Researcher: The target is an Actinomycetes protein annotated as polyketide cyclase / dehydrase and lipid transport, possibly just one domain of it. Its sequence is MSQVSCKLVTNADDTPAVLLPVATERVDPWENSDDEGRFRYFLGTPRGEAATVRLAGFQRADGTLYDLALSVDAQEPLDAAAAEQLIEDLGTALEELRRLSR

The starting nanobody, numbered sequentially along the chain rather than by an antibody scheme, is QVQLQESGGGLVQAGGSLRLSCAASERIFRRNAMGWFRQGPGKEREFAAAITSSDGSTYYADSVKGRFTISRDNDKNTVYLQMNSLKPDDTAVYYCAAVSSNSPQVLKREVFYSYWGQGTQVTVSS

Predicted structure:
């Protein structure tokens, strides 16, 4: 399903017209930085159930990314099946991280 | 083995003050920016304050600016949070944390922090 609400339509305030690099759970408004210029924070959607993996980072106005990281959250001990699922989810997330870090 | 340990929490009346302390191991303290996060009842954990390892620059959430002051004592490997003009909305478990970045944008987001204390309860009565 393509994006129903196009972000390009909301650029009346000179907001950069770049697409987010991944499906996101959270995106902060664009900000300004002396070092990075215009940027925004994003937090990717979680992968997994008992333990979740999220990609996070920052996007510049030209669409390039920086300070990419994977966050793992497990609130309870994992049994073997849950641990095997986490390994798979980390592997998938790591491939995505590497692709985005080019 | 405890790498970060908070202390100084307690019960205080609105308008009062508390000072939280976070003792860190030298290895963590020397290499990391330090931050305070808090989690109020039924709320998500949120950023409160941070101080860099490089030049001691400080950053605050808007909700605490002017009332809270973060500082570090490199001789004692301890970071402090001085909390003044406390309000009932400041009631929370306060967590000390450490991150290997001095980027202001990273400092404000808990996802980047690698080391966490156990938390100390602060309760502000009306």
């Amino acid at each position: 399903m393509s994006q129903v609400s196009c972000k390009l339509v909301t650029n009346a305030d000179d907001t950069p017209a770049v697409l987010l690099p991944v499906a996101t759970e959270r995106v902060d408004p664009w900000e300004n930085s002396d070092d990075e210029g215009r940027f925004r924070y994003f937090l990717g959607t979680p992968r997994g159930e008992a333990a979740t993996v999220r990609l996070a980072g920052f996007q510049r106005a030209d669409g390039t990314l920086y300070d990419l990281a994977l966050s793992v959250d497990a609130q309870e001990p994992l049994d073997a099946a849950a641990a095997e699922q986490l390994i798979e989810d980390l592997g998938t997330a790591l491939e995505e991280l590497r692709r985005l870090s080019r | 083995q405890v790498q970060l340990q908070e202390s100084g929490g307690g019960l205080v009346q609105a308008g009062g003050s508390l000072r939280l302390s976070c003792a860190a191991s030298e290895r963590i303290f020397r290499r990391n920016a330090m931050g305070w996060f808090r989690q109020g009842p039924g709320k998500e954990r949120e950023f409160a304050a941070a101080i860099t390892s490089s030049d001691g620059s400080t950053y605050y959430a808007d909700s605490v600016k002017g009332r809270f002051t973060i500082s570090r004592d490199n001789d004692k490997n301890t970071v402090y949070l001085q909390m003044n003009s406390l309000k009932p909305d400041d009631t929370a478990v306060y967590y000390c944390a450490a991150v290997s970045s001095n980027s202001p944008q990273v400092l404000k987001r808990e996802v980047f922090y690698s080391y966490w204390g156990q938390g100390t309860q602060v309760t502000v009565s009306s």

What is the site like?

Modeller: It is mostly strands, with aromatic and small side chains bordered by acidic ones, and the nanobody meets it through CDR3. All structures and outcomes here are computed predictions, so real binding may differ. Each mutant is compared with the parent, the best design up to that point.

Researcher: Take Phe112→Val. The binder's Phe112 rests against the target's Tyr41, Phe58 and Ala69.

Modeller: The calculation disfavors it, and the nanobody cannot be placed reliably. Valine is probably too short to replace a ring lying against two target aromatics.

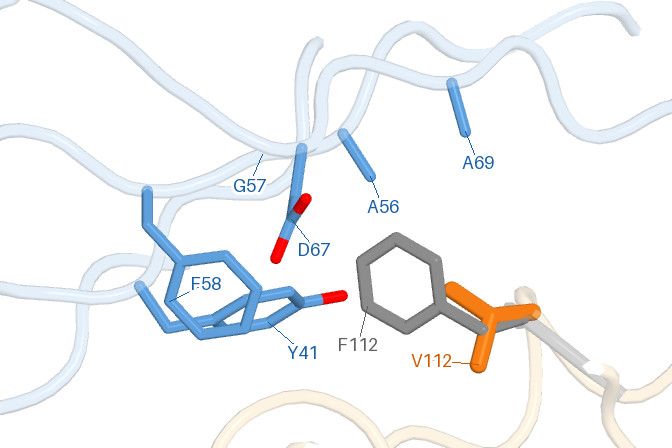
Phe112→Val overlaid on the parent's pose near target Tyr41, Phe58 and Ala69, with the old side chain gray, the new one orange and target residues blue. Only one of the repeated predictions is pictured each time, with dashes for its possible hydrogen bonds; the text goes by what most predictions agree on, which may be fewer bonds.

Researcher: What about Ser103→Ile + Arg109→Gln + Phe112→Tyr? Ser103 grazes the target's Asp67, while Arg109 forms salt bridges with its Asp28 and Glu31 and lies against its Tyr41 and Phe58.

Modeller: This mutant scores below the parent, with an uncertain pose. Losing the salt bridges or adding a hydroxyl at 112 could hurt, but the mutations cannot be judged separately.

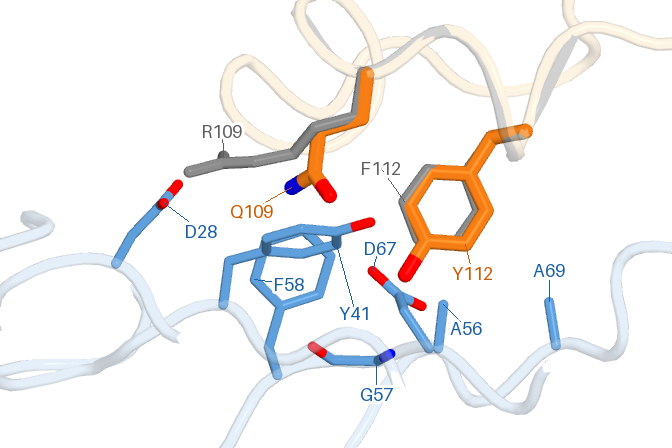
Phe112→Tyr and Arg109→Gln overlaid on the parent's pose near target Asp28, Tyr41 and Phe58.

Researcher: And Arg109→Asn + Val111→Asn + Phe112→Trp? The additional position, Val111, touches the target's Ala56 and Ser71.

Modeller: It is disfavored too, and no dependable arrangement emerges. Short, polar asparagines may cover the nonpolar surface poorly, and tryptophan may crowd its neighbors.

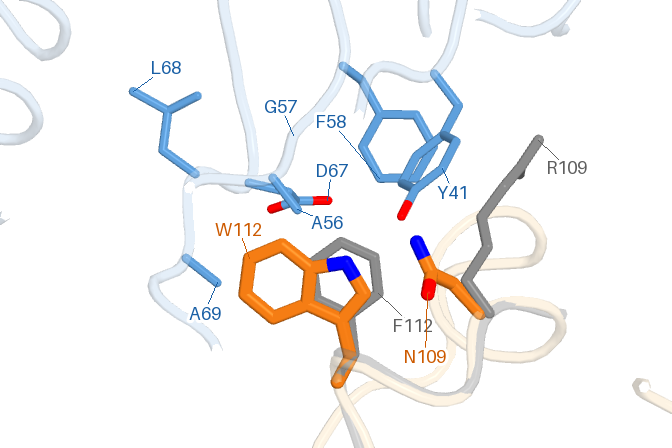
Phe112→Trp and Arg109→Asn overlaid on the parent's pose near target Tyr41, Phe58 and Ala69.

Researcher: How does Arg109→Tyr fare alone, replacing the residue that pairs with the target's Asp28 and Glu31?

Modeller: The calculation favors it, so it becomes the parent. Tyr109 gives up the salt bridges but hydrogen-bonds to the target's Asp28 and nestles against that residue, Tyr41 and Phe58. A ring with a polar tip seems well suited to the border between aromatic and acidic surface.

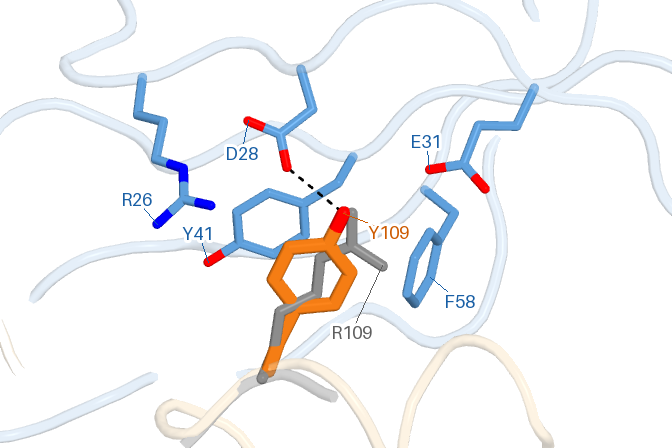
Arg109→Tyr beside target Asp28, Glu31, Tyr41 and Phe58.

Researcher: From there, consider Tyr109→Gln + Phe112→Tyr. Both existing rings contact the target's Tyr41 and Phe58.

Modeller: That scores far below the parent, without a trustworthy pose. Glutamine can hydrogen-bond but has no ring, and the hydroxyl at 112 may lack a partner. Either could contribute.

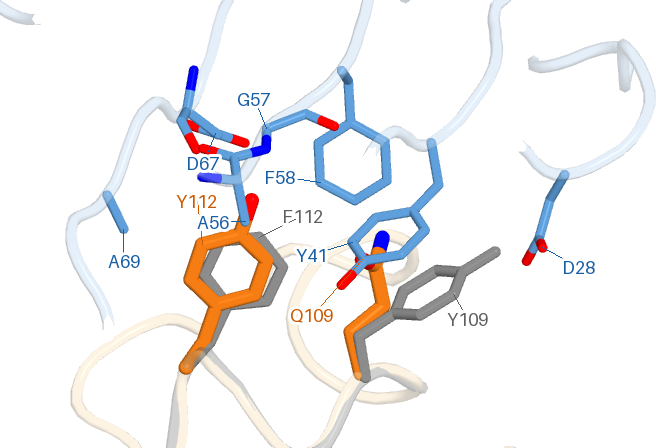
Phe112→Tyr and Tyr109→Gln overlaid on the parent's pose near target Asp28, Tyr41 and Phe58.

Researcher: What of Ser103→Lys + Lys108→Arg + Val111→Phe? In this parent, Ser103 skims the target's Asp67, Lys108 forms a salt bridge with its Glu31, and Val111 meets its Tyr41, Ala56 and Ser71.

Modeller: The mutant scores above the parent, and all three mutations carry forward. Phe111 spreads across the target's Leu43, Arg54, Leu55, Ala56, Ala69, Leu70 and Ser71. Lys103 makes a salt bridge with target Asp67, and Arg108 keeps the one with Glu31. The binder's Gln105 loses a hydrogen bond to target Ser33, and its Val106 loses contact with Asp67. The ring's wider coverage is a plausible reason for the gain, though this mutant does not isolate it.

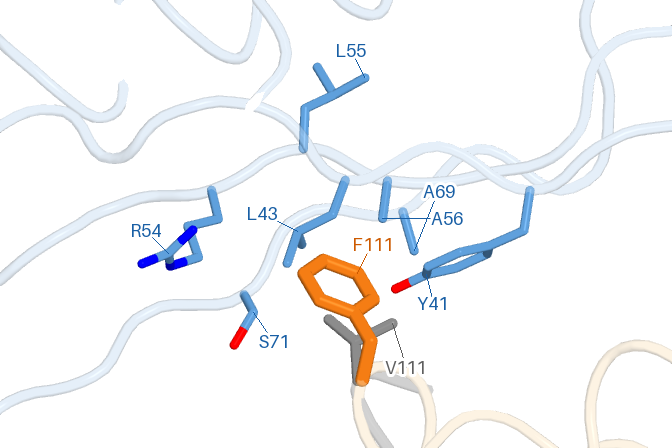
Val111→Phe among target Leu43, Arg54, Leu55, Ala56, Ala69 and Ser71.

Researcher: Does Arg30→Ser matter? That binder residue sits in CDR1 and has no lasting contact with the target.

Modeller: The result is about level, so the parent stays. Ser30 makes no lasting contact either. The binder's Tyr109 picks up a contact with target Arg26, without evident benefit.

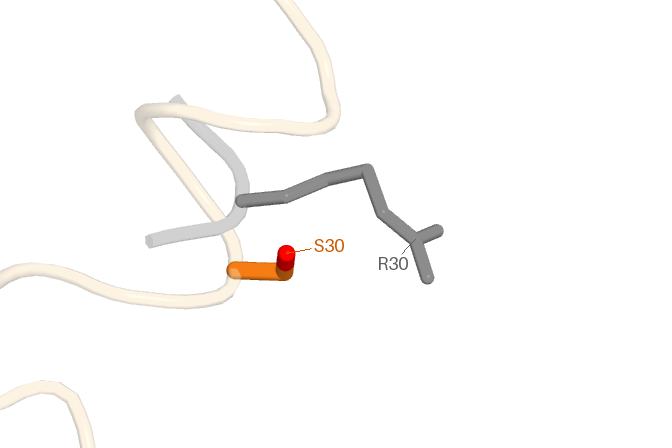
Arg30→Ser, with no target residue near enough to draw.

Researcher: Consider Gln105→Asn + Tyr109→Leu + Phe112→Trp. Gln105 lies against the target's Phe39 and Phe58, and the two rings share its Tyr41 and Phe58.

Modeller: The calculation strongly disfavors this, leaving the placement in doubt. All three positions touch the target's Phe58, so reshaping them together may spoil the fit around it.

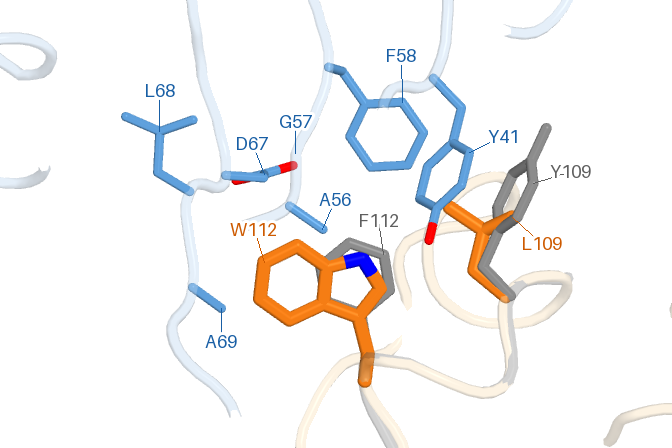
Phe112→Trp and Tyr109→Leu overlaid on the parent's pose near target Tyr41, Phe58 and Ala69.

Researcher: And Gln105→Val + Phe111→Met, changing the residue against the target's Phe39 and Phe58 and the ring covering its patch around Ala56?

Modeller: It scores well below the parent. Val105 keeps both aromatic contacts, but Met111 reaches only the target's Leu43, Arg54 and Ser71. A flexible chain seems to cover this patch less well than a flat ring, although valine may share the blame.

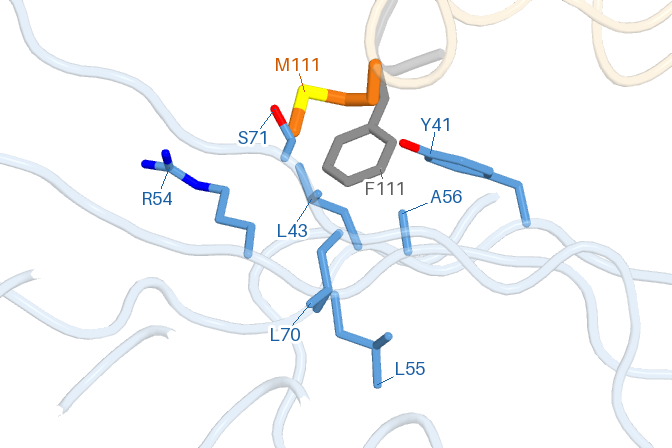
Phe111→Met near target Leu43, Arg54, Ala56 and Ser71.

Researcher: What happens with Tyr109→Leu + Phe111→Ala + Phe112→Leu? Together these rings span the target from Asp28 across Tyr41 and Phe58 to Leu43.

Modeller: The mutant is heavily disfavored, and the prediction offers no credible pose. The replacements are nonpolar but smaller, which suggests that hydrophobicity alone is not enough.

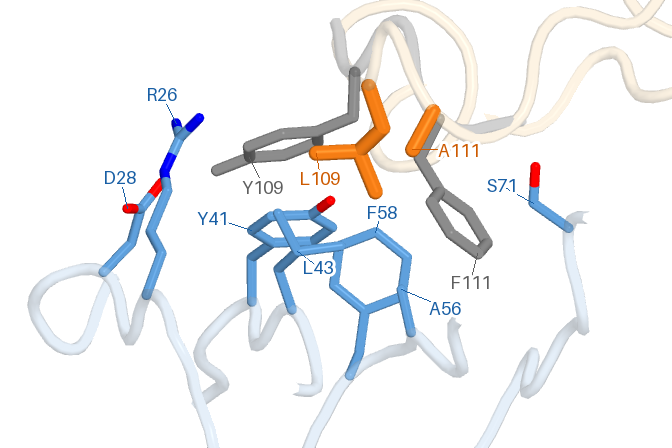
Phe111→Ala and Tyr109→Leu overlaid on the parent's pose near target Asp28, Tyr41, Leu43 and Phe58.

Researcher: Tyr109→Phe removes just the hydroxyl from the residue hydrogen-bonded to the target's Asp28. How does it compare?

Modeller: It scores below the parent. The ring still meets the target's Tyr41 and Phe58, but all contact with Asp28 goes. The hydroxyl therefore appears to contribute in its own right.

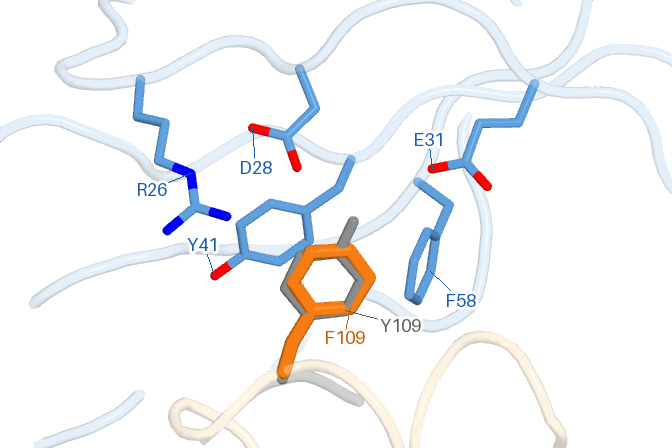
Tyr109→Phe beside target Asp28, Tyr41 and Phe58.

Researcher: How about Arg31→Lys + Lys103→Ser? The binder's Arg31, in CDR1, has no persistent target contact, and Lys103 has its salt bridge with target Asp67.

Modeller: This pair is favored and becomes the parent. The restored Ser103 hydrogen-bonds to the target's Asp67, and the binder's Val106 regains contact with that residue. Lys31 makes no persistent contact. Serine may let the loop settle more comfortably, though an indirect effect from CDR1 cannot be excluded.

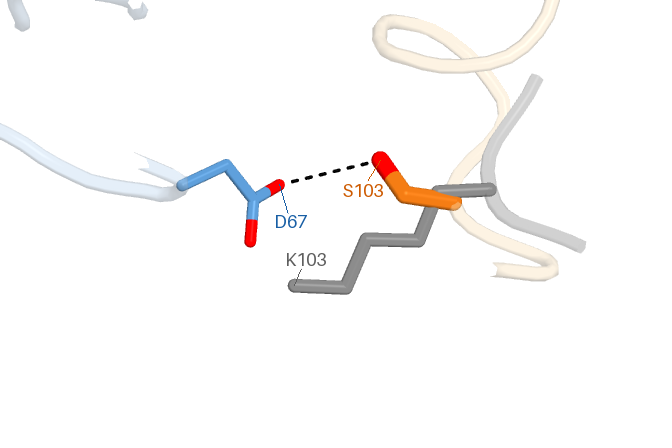
Lys103→Ser beside target Asp67.

Researcher: Take Val106→Ile + Phe111→Leu + Phe112→Leu. Val106 touches the target's Phe58 and Asp67, and the rings cover its strands around Ala56 and Ala69.

Modeller: That falls far below the parent, with no convincing placement. The leucines probably cannot reproduce the rings' broad contact, and the larger isoleucine could add crowding.

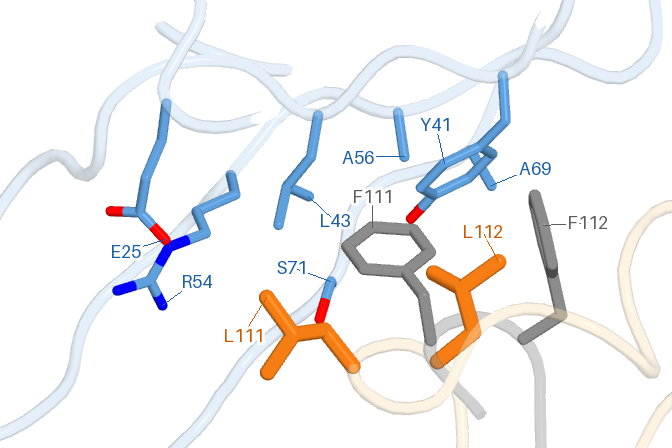
Phe111→Leu and Phe112→Leu near target Tyr41, Leu43, Ala56 and Ala69.

Researcher: What does Phe111→Tyr do, where the ring sits among the target's Leu43, Arg54, Ala56 and Ser71?

Modeller: It is strongly disfavored, and the pose becomes unreliable. With no firm contacts to inspect, the cause is uncertain. The hydroxyl may lack room, or be buried without a hydrogen-bond partner.

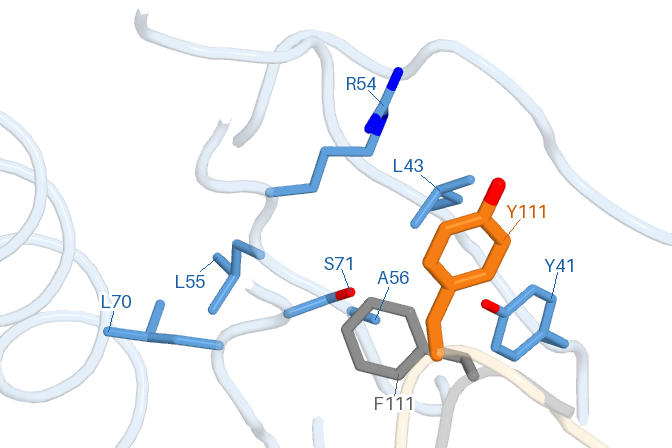
Phe111→Tyr near target Leu43, Arg54, Ala56 and Ser71.

Researcher: And Tyr109→Leu by itself, at the position touching the target's Asp28, Tyr41 and Phe58?

Modeller: Leucine scores far below tyrosine and yields no reliable complex. It lacks both the ring and the hydroxyl. Since phenylalanine costs less, albeit in an earlier parent, both features probably matter.

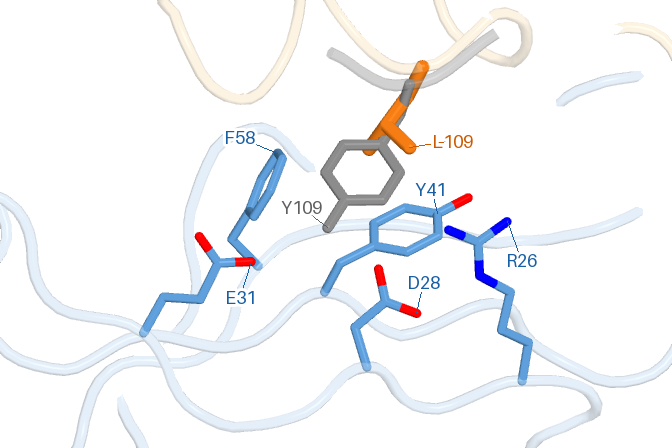
Tyr109→Leu near target Asp28, Tyr41 and Phe58.

Researcher: Consider Ser103→Arg + Phe112→Leu. Ser103 hydrogen-bonds to the target's Asp67, and Phe112 meets its Tyr41, Phe58 and Ala69.

Modeller: The calculation disfavors it by a wide margin. Yet Arg103 forms salt bridges with the target's Asp35, Glu36 and Asp67 and touches its Tyr66, to which the binder's Gln105 now hydrogen-bonds. Leu112 contacts target Tyr41, Ala56 and Phe58, while the binder's Phe111 loses Leu55, Ala56 and Ala69. The added charge pairs apparently cannot make up for looser packing across the strands.

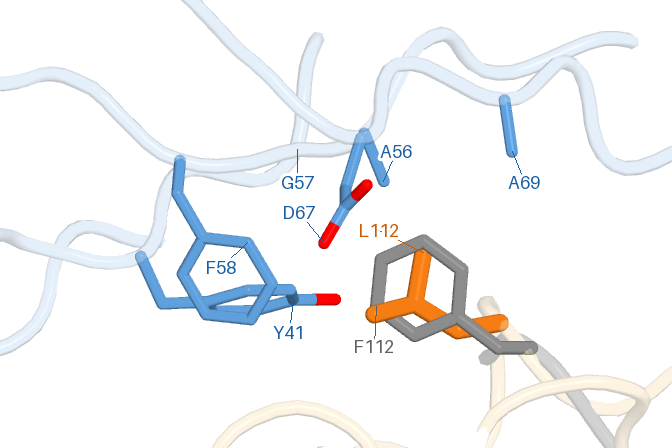
Phe112→Leu near target Tyr41, Ala56, Phe58 and Ala69.

Researcher: What about Pro104→Thr + Gln105→Phe + Val106→Ser? Pro104 just brushes the target's Asp35, Gln105 meets its Phe39 and Phe58, and Val106 its Phe58 and Asp67.

Modeller: This scores far below the parent. Thr104 has no stable contact. Phe105 keeps the target's Phe39 and Phe58 and adds Ser33, Glu36 and Tyr66, while Ser106 hydrogen-bonds to Asp67 but leaves Phe58. The contacts do not clearly explain so large a drop, though losing proline might loosen the loop.

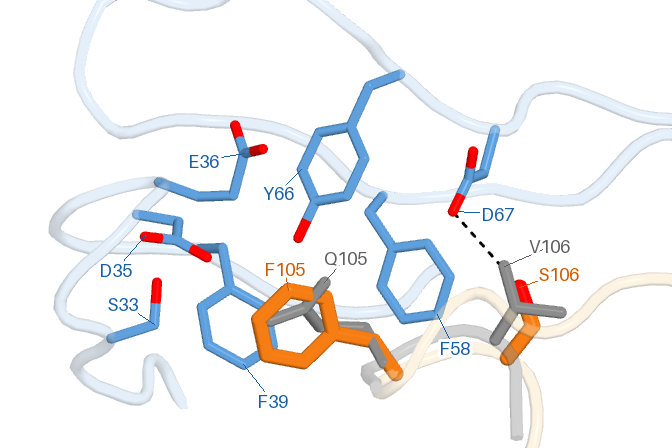
Gln105→Phe and Val106→Ser near target Phe39, Phe58, Tyr66 and Asp67.

Researcher: Which design comes out best overall?

Modeller: The one carrying Arg31→Lys + Lys108→Arg + Arg109→Tyr + Val111→Phe. It scores far above the starting nanobody, and its interface is predicted with confidence. Its sequence is QVQLQESGGGLVQAGGSLRLSCAASERIFRKNAMGWFRQGPGKEREFAAAITSSDGSTYYADSVKGRFTISRDNDKNTVYLQMNSLKPDDTAVYYCAAVSSNSPQVLRYEFFYSYWGQGTQVTVSS

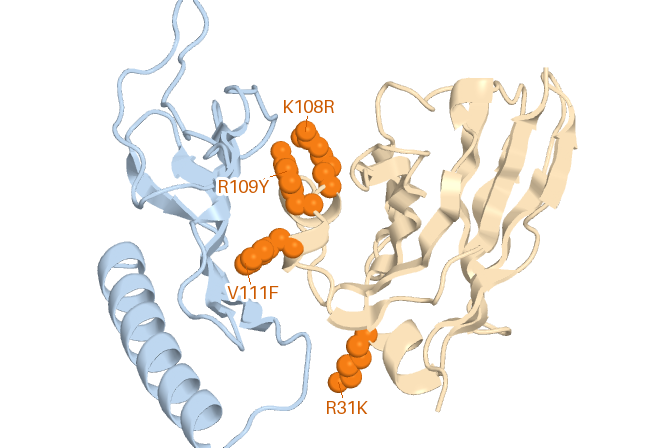
The final complex, with the target pale blue, the binder pale orange and side chains that differ from the start shown as orange spheres.

Researcher: So what does this target want from a binder?

Modeller: The predictions favor three aromatic side chains in CDR3. Position 109 prefers tyrosine, with its ring against the target's Tyr41 and Phe58 and its hydroxyl toward Asp28. Position 111 prefers phenylalanine, spread over the target's patch around Leu43 and Ala56. Position 112 does best as phenylalanine against target Tyr41, Phe58 and Ala69, although only valine is tested there alone.

Around that core, the favored design has a small hydrogen-bonding serine at 103 for the target's Asp67, a positive charge at 108 for its Glu31, and Gln105 and Val106 against its Phe58. The evidence for these is less direct, since they change only in combinations.

The predictions argue against replacing the rings with smaller or aliphatic side chains, removing the hydroxyl at 109, adding one at 111, or gaining salt bridges at the edge at the expense of close packing in the center.